User: The target is the Group-specific protein from Bacilli.

Target sequence: MESQIIEQIKLKIKAFDDNKIFYDLDNLVTITSFSKGHIMNAFFNDSRFRKIRRKIGRKWIFPVQETNTFLKQWILEQPNE

Starting antibody Fv: VH: EVQLVQSGAEVKKPGSSVKVSCKASGYTFTLYRMNWVRQAPGQGLEWMGEIELFDDETFYAQKFQGRVTITADKSTSTAYMELSSLRSEDTAVYYCARTLTEDGEHFFLLYWGQGTTVTVSS VL: DIQMTQSPSSLSASVGDRVTITCRISENSNNNLAWYQQKPGKAPKLLIYAADTLVDGVPSRFSGSGSGTDFTLTISSLQPEDFATYYCQHSNINPDTFGQGTKLEIK

Structure prediction before any mutation:
Amino acid sequence: MESQIIEQIKLKIKAFDDNKIFYDLDNLVTITSFSKGHIMNAFFNDSRFRKIRRKIGRKWIFPVQETNTFLKQWILEQPNE
Amino acid sequence: EVQLVQSGAEVKKPGSSVKVSCKASGYTFTLYRMNWVRQAPGQGLEWMGEIELFDDETFYAQKFQGRVTITADKSTSTAYMELSSLRSEDTAVYYCARTLTEDGEHFFLLYWGQGTTVTVSS
Amino acid sequence: DIQMTQSPSSLSASVGDRVTITCRISENSNNNLAWYQQKPGKAPKLLIYAADTLVDGVPSRFSGSGSGTDFTLTISSLQPEDFATYYCQHSNINPDTFGQGTKLEIK
Repeated sequence: MESQIIEQIKLKIKAFDDNKIFYDLDNLVTITSFSKGHIMNAFFNDSRFRKIRRKIGRKWIFPVQETNTFLKQWILEQPNE
Repeated sequence: EVQLVQSGAEVKKPGSSVKVSCKASGYTFTLYRMNWVRQAPGQGLEWMGEIELFDDETFYAQKFQGRVTITADKSTSTAYMELSSLRSEDTAVYYCARTLTEDGEHFFLLYWGQGTTVTVSS
Repeated sequence: DIQMTQSPSSLSASVGDRVTITCRISENSNNNLAWYQQKPGKAPKLLIYAADTLVDGVPSRFSGSGSGTDFTLTISSLQPEDFATYYCQHSNINPDTFGQGTKLEIK
């Protein structure tokens, strides 16, 4: 029925808007403005970030809040020159 | 330029093992995934598995689980695929392939080796 | 389990024809689909990734479309060098495989 289709559309829109609780690696490239190679060499193996990063199947996933908190701290530790 | 150069053709007997090498150049070896794909004569492409060189984690297709081992030597930028307990059905061309780089790439295979023919016959 | 079905399994067409090959995936793939071309005795060549993004150097007569479960590779004007076997690949969180292939023969 038409109301069920409309309800599914509303759920998809809400899931898109609310469902950004994880970054993938492409998101991480975008938000940091670093290449994948730079990320891998810079903070990917940082002991704090290793506790944050997850691998689901073959894809890397990063919780948004924990990642942002880490990155804000990590950038302050980098040389300012 | 990215290059993947594989070891030469092999003829093997049933029950033995084969180890195919794939030497990579032209990029930072540890930042990408290396995949192995085979193709039996007249058949389609068959994904065997991959290694993520960053953390050495491997993933294998269920069909090959227990028979395939994918490894790498980071000092020589060389990946290896070993297939054990060979059968005549394992006669195929074996390819190594590296994943695509940067935005929009995920697990798709942009650079391919030239292929290694493995023939299993008694 | 993810099931992938390419259609047709083979087709014959003439130079200049518009050719369409489809790939159906049993679950929503978003845009995690690629198309490969393979000529006899050669390694596959990536044509399109992310459903519709053309690889640099691939002729513009190749295009991809679709999202979710149904994807299409189109060759707008078939050339003699385009007869080959075409494969789709779904690639996502779990290890995936190739479609069974579509053999394109020129009449």

Reply: All structures and effects described here come from computational prediction, with no experiment to confirm them.

User: Numbering each chain sequentially, what happens with asparagine in place of VH Arg33 and glycine in place of VH Phe59?

Reply: The pair is predicted to impair binding. Neither this design nor the starting one has a reliable placement on the target, so contacts cannot explain the difference. The starting antibody remains the current lead.

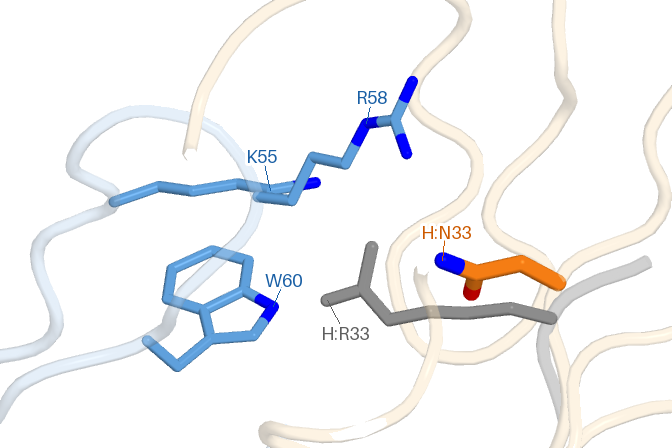
Asparagine in place of VH Arg33 near target Lys55, Arg58 and Trp60, with the old side chain gray, the new one orange and target residues blue. Each close-up shows one of several predicted models, with close polar atoms joined by dashes; the discussion ignores those that don't recur across predictions.

User: What about threonine in place of VH Glu102 and serine in place of VH Asp103?

Reply: These substitutions are expected to hurt. They remove negative charge from CDR-H3, but the binding mode is still too uncertain to say why that matters.

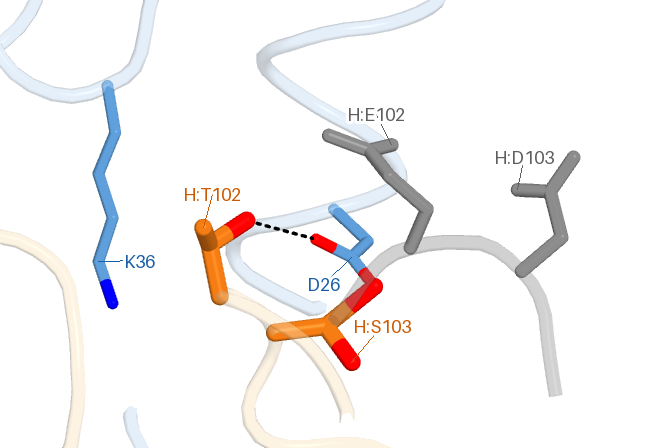
Threonine at VH 102 and serine at VH 103 with target Asp26 and Lys36, the old binder overlaid on the new pose.

User: And asparagine in place of VH Glu105, with aspartate in place of VH Phe107?

Reply: That design is predicted to be deleterious. CDR-H3 loses an aromatic ring and its charge shifts along the loop, with no dependable complex to interpret. The current lead is unchanged.

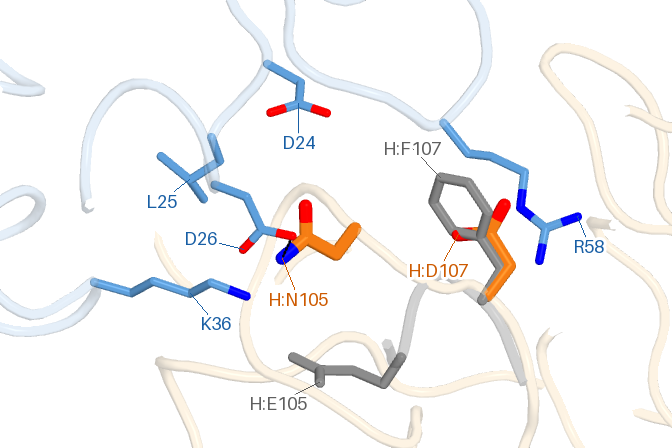
Asparagine at VH 105 and aspartate at VH 107 with target Asp24, Asp26, Lys36 and Arg58, the old binder overlaid on the new pose.

User: How does tryptophan in place of VH Asp55 fare?

Reply: It is predicted to diminish binding and is left behind. A small acid in CDR-H2 becomes a large aromatic, but the antibody's position stays unresolved and offers no structural explanation.

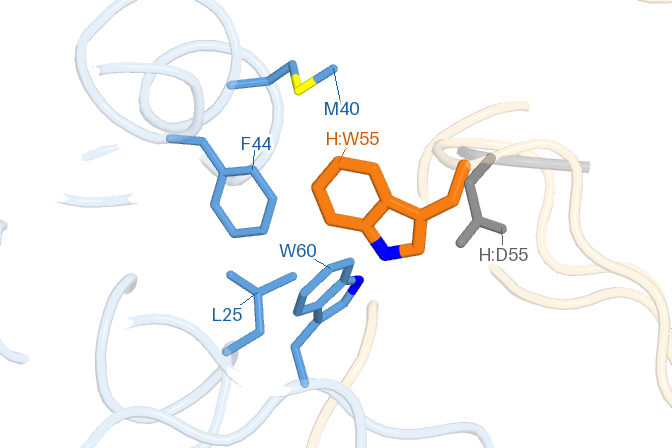
Tryptophan at VH 55 with target Leu25, Met40, Phe44 and Trp60, the old binder overlaid on the new pose.

User: What does alanine in place of VL Pro95 do?

Reply: This is predicted to improve binding, and the design becomes the current lead. Where no placement could be trusted before, the backbone of Ala95 now hydrogen-bonds to target Arg58. Proline restricts backbone geometry, so removing it may let CDR-L3 settle around the arginine.

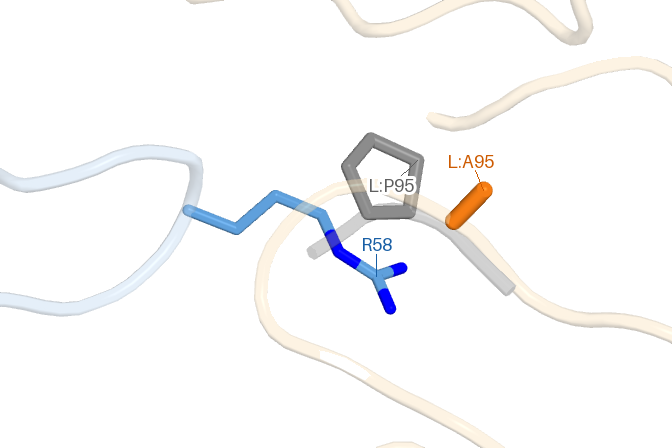
Alanine in place of VL Pro95 beside target Arg58.

User: Suppose we put isoleucine in place of VH Asp103 and aspartate in place of VH Glu105?

Reply: The combination is predicted to be advantageous and gives a new current lead. Asp103 only grazes target Asp26, Val29 and Lys36, whereas Ile103 rests against target Met40, as VH Leu31 now does too. Asp105 keeps the glutamate's salt bridge to target Lys59 and adds packing against it and Asp24, though it stays near the like charges of target Asp24 and Asp26.

The new hydrophobic contact plausibly outweighs a lost hydrogen bond from the VH Glu102 backbone to target Lys36, but neither substitution can be credited alone.

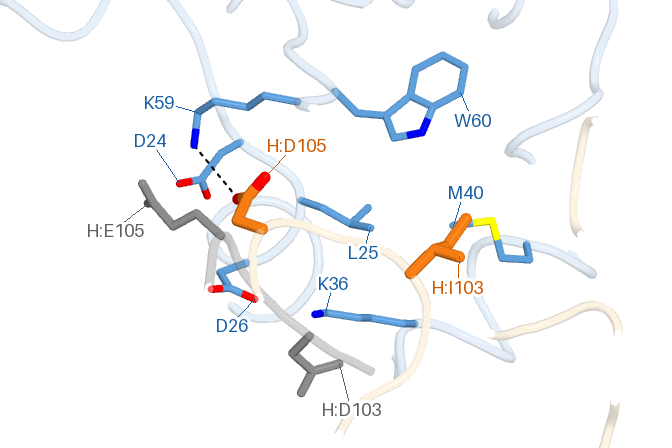
Isoleucine at VH 103 and aspartate at VH 105 with target Asp24, Asp26, Met40 and Lys59.

User: What about tyrosine in place of VH Gly104 and tryptophan in place of VL Asp96?

Reply: They are predicted to be severely damaging, so the current lead stands. In it, Gly104 lies lightly against target Leu25, Lys36 and Arg58, and Asp96 forms a salt bridge with Arg58. With both aromatics, the complex is no longer reliably modelled. Crowding at the glycine, loss of the charge pair, or both could be responsible.

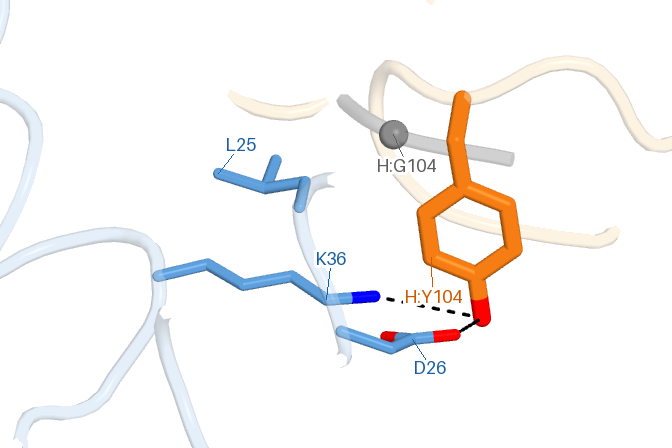
Tyrosine in place of VH Gly104 near target Leu25, Asp26 and Lys36.

User: How about aspartate in place of VH Glu52 and isoleucine in place of VH Phe54?

Reply: Together they are predicted to boost binding, and both enter the current lead. Asp52 preserves the salt bridge to target Lys55 and adds a hydrogen bond to target Trp60. Phe54 lies against target Met40 and Phe44, while Ile54 meets Phe44 and Trp60. VH Asp55 also gains contact with Trp60, and VH Ile103 with both aromatics. The smaller side chains may let the loops fit this hydrophobic patch more closely.

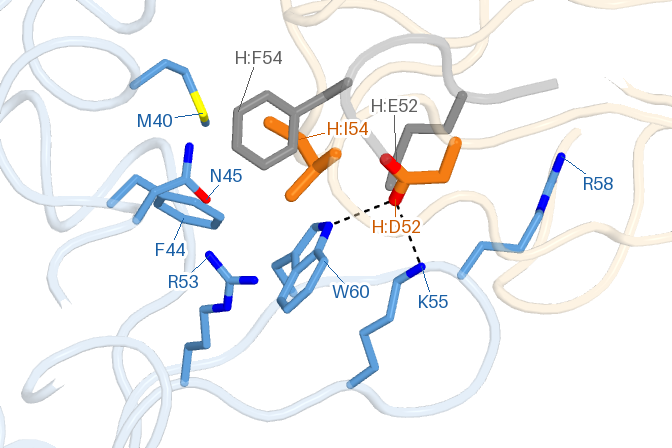
Aspartate at VH 52 and isoleucine at VH 54 with target Met40, Phe44, Lys55 and Trp60.

User: What follows from tyrosine in place of VH Glu102 and isoleucine in place of VH Gly104?

Reply: This design is expected to hurt badly and is dropped. Glu102 sits against target Lys36 and Gly37, but Tyr102 finds no lasting partner. Gly104 merely brushes target Leu25, while Ile104 makes a backbone hydrogen bond to target Asp26. Elsewhere, VH Leu31 loses target Met40, VH Ile103 loses Trp60, and VH Asp105 loses its packing on Asp24. The added bulk probably displaces CDR-H3, though either substitution might be the cause.

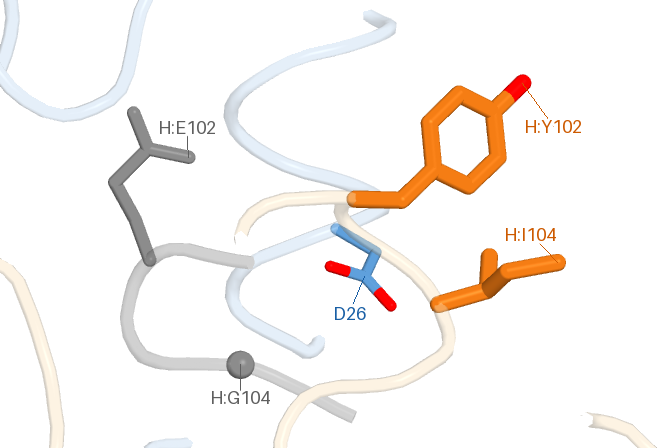
Tyrosine at VH 102 and isoleucine at VH 104 with target Asp26, the old binder overlaid on the new pose.

User: And tyrosine in place of VH Glu50?

Reply: Binding is predicted to be sharply impaired, so the glutamate stays. Glu50 packs against target Arg58 and forms a salt bridge with it, while the tyrosine design has no trustworthy docking. This lone substitution suggests that the arginine needs an acidic partner here, that the ring does not fit, or both.

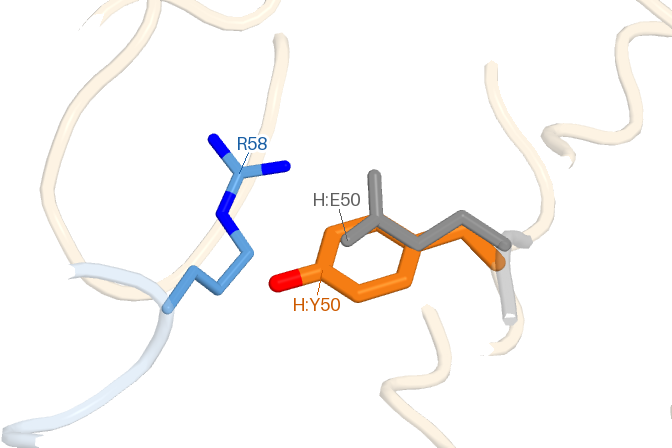
Tyrosine in place of VH Glu50 beside target Arg58.

User: What if phenylalanine goes in place of both VH Ile54 and VH Ile103?

Reply: The pair is predicted to be deleterious, and the current lead keeps its isoleucines. Phe54 adds target Met40 to its contacts with Phe44 and Trp60. Phe103 retains Met40 and Phe44 and reaches Leu25 and Lys36, but leaves Trp60. VH Asp105 and His106 gain hydrogen bonds to the target's Leu25 backbone and Asp26, respectively.

However, VH Asp52 and Asp55 also lose their contacts with Trp60, and Asp105 stops packing on target Asp24. The fit around the tryptophan may matter more than the added contacts.

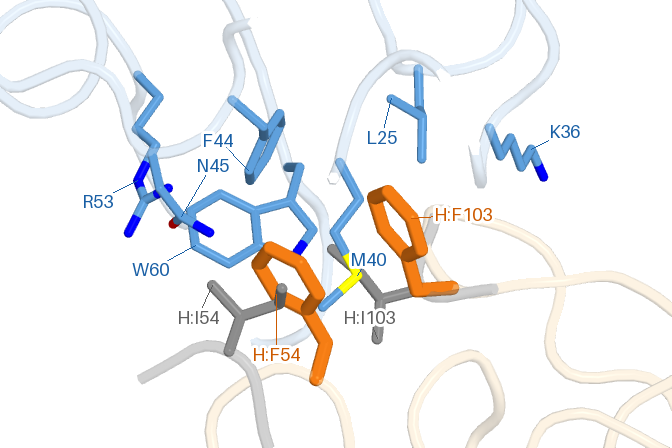
Phenylalanines at VH 54 and VH 103 with target Leu25, Lys36, Met40, Phe44 and Trp60.

User: What is the effect of alanine in place of VH Leu31?

Reply: It is predicted to be beneficial and joins the current lead. Like the leucine, Ala31 touches target Met40. The differences lie in CDR-H3, where VH Thr101 now meets target Lys36, and VH Ile103 and Asp105 meet target Leu25, with Asp105 giving up Asp24. A smaller CDR-H1 side chain perhaps leaves room for that loop to settle.

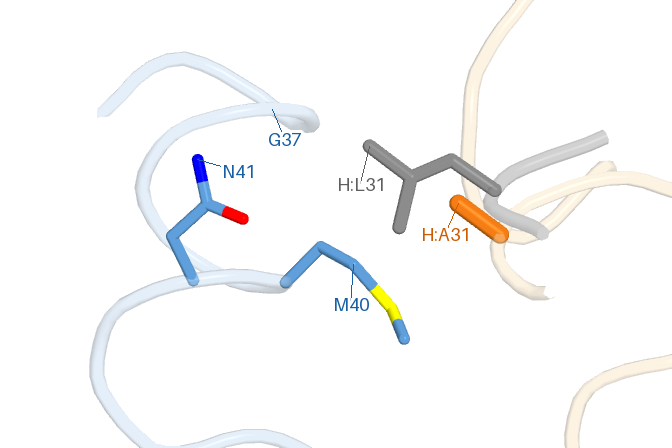
Alanine in place of VH Leu31 near target Gly37, Met40 and Asn41.

User: How does glutamate in place of VL Ile93 compare?

Reply: It is predicted to be neutral, so the current lead keeps isoleucine. Both residues contact target Ile56 and share a main-chain hydrogen bond with the backbone of target Arg58, though glutamate loses Lys59. VH His106 gains packing on target Asp26, while VH Arg33 and Glu102 lose theirs on Arg58 and Lys36, respectively. These shifts may roughly cancel.

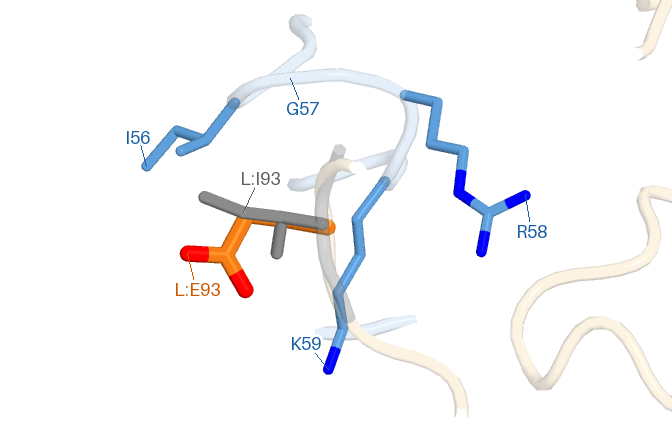
Glutamate in place of VL Ile93 with target Ile56, Gly57, Arg58 and Lys59.

User: What about glutamate in place of VH Asp105 and valine in place of VL Ile93?

Reply: These are predicted to diminish binding and are not kept. Asp105 lies against target Leu25, near the like charge of Asp26. The longer glutamate instead touches target Lys59 and approaches Asp24, another acid. Val93 retains the backbone bond to target Arg58 and the contact with Lys59, but loses Ile56. VH Thr101 also leaves target Lys36, and VH His106 loses a hydrogen bond to Asp26. The losses span both chains and cannot be assigned to one substitution.

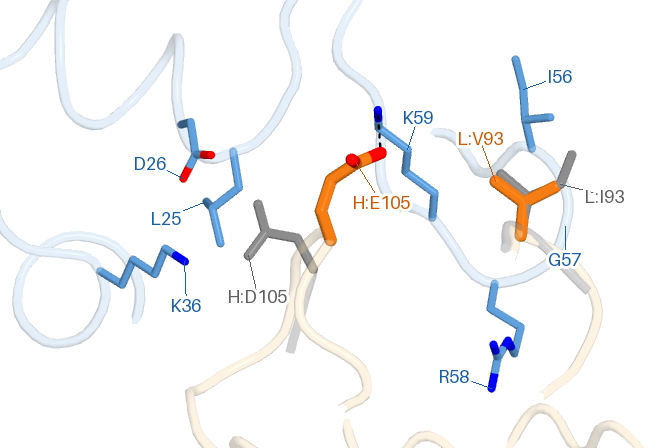
Glutamate at VH 105 and valine at VL 93 with target Leu25, Asp26, Ile56, Arg58 and Lys59.

User: And tyrosine in place of VH His106?

Reply: That is expected to hurt, leaving the current lead as it is. His106 hydrogen-bonds to target Asp26, while Tyr106 only skims target Lys36. Packing also disappears between VH Arg33 and target Arg58, VH Thr101 and Lys36, and VH Asp105 and Leu25. Histidine's compact polar ring seems to help position the loop.

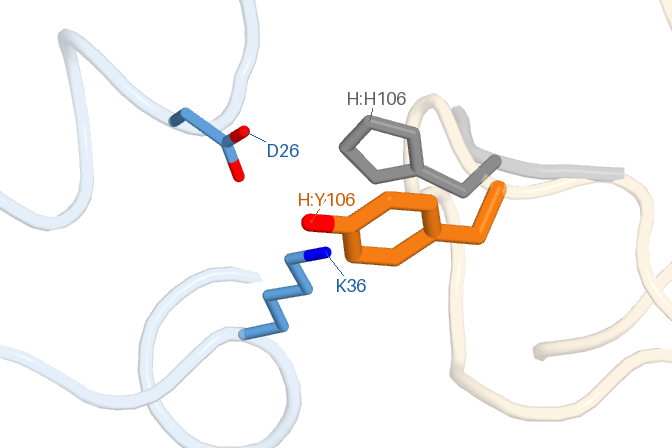
Tyrosine in place of VH His106 near target Asp26 and Lys36.

User: Which design is best overall?

Reply: It is the current lead, carrying VH Ala31, Asp52, Ile54, Ile103 and Asp105 with VL Ala95. It is predicted to bind far better than the starting antibody, with a confidently modelled interface.

Final sequence: VH: EVQLVQSGAEVKKPGSSVKVSCKASGYTFTAYRMNWVRQAPGQGLEWMGEIDLIDDETFYAQKFQGRVTITADKSTSTAYMELSSLRSEDTAVYYCARTLTEIGDHFFLLYWGQGTTVTVSS VL: DIQMTQSPSSLSASVGDRVTITCRISENSNNNLAWYQQKPGKAPKLLIYAADTLVDGVPSRFSGSGSGTDFTLTISSLQPEDFATYYCQHSNINADTFGQGTKLEIK

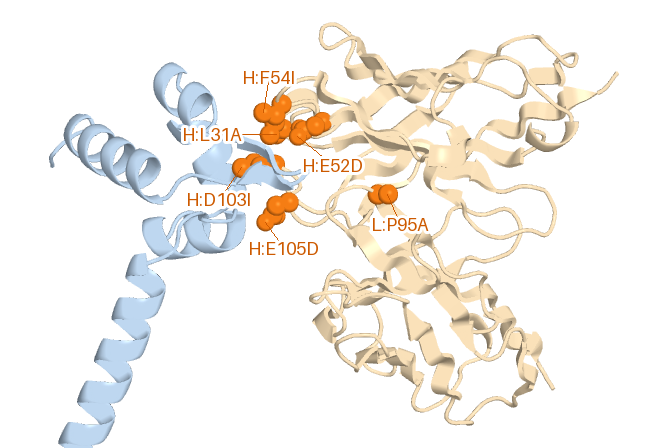
The whole final complex, with the target pale blue, the binder pale orange and side chains that differ from the start as orange spheres.

User: What does this target want from a binder?

Reply: The predictions favor surrounding target Arg58 with acids at VH 50 and VL 96, packing from VH Arg33, Phe59 and Phe107, and backbone hydrogen bonds from VL 92, 93 and 95, with alanine preferred to proline at 95. Target Lys55 pairs with acids at VH 52, 55 and 57.

The hydrophobic patch of target Leu25, Met40, Phe44 and Trp60 favors isoleucines at VH 54 and 103, with a small residue at VH 31. Histidine at VH 106 suits target Asp26, while VL 93 tolerates isoleucine or glutamate.

The predictions mainly argue against added bulk: tyrosine at VH 50 or 106, and paired phenylalanines at VH 54 and 103. They also favor keeping VH Glu102, VH Gly104 and VL Asp96, although that evidence comes only from combined substitutions.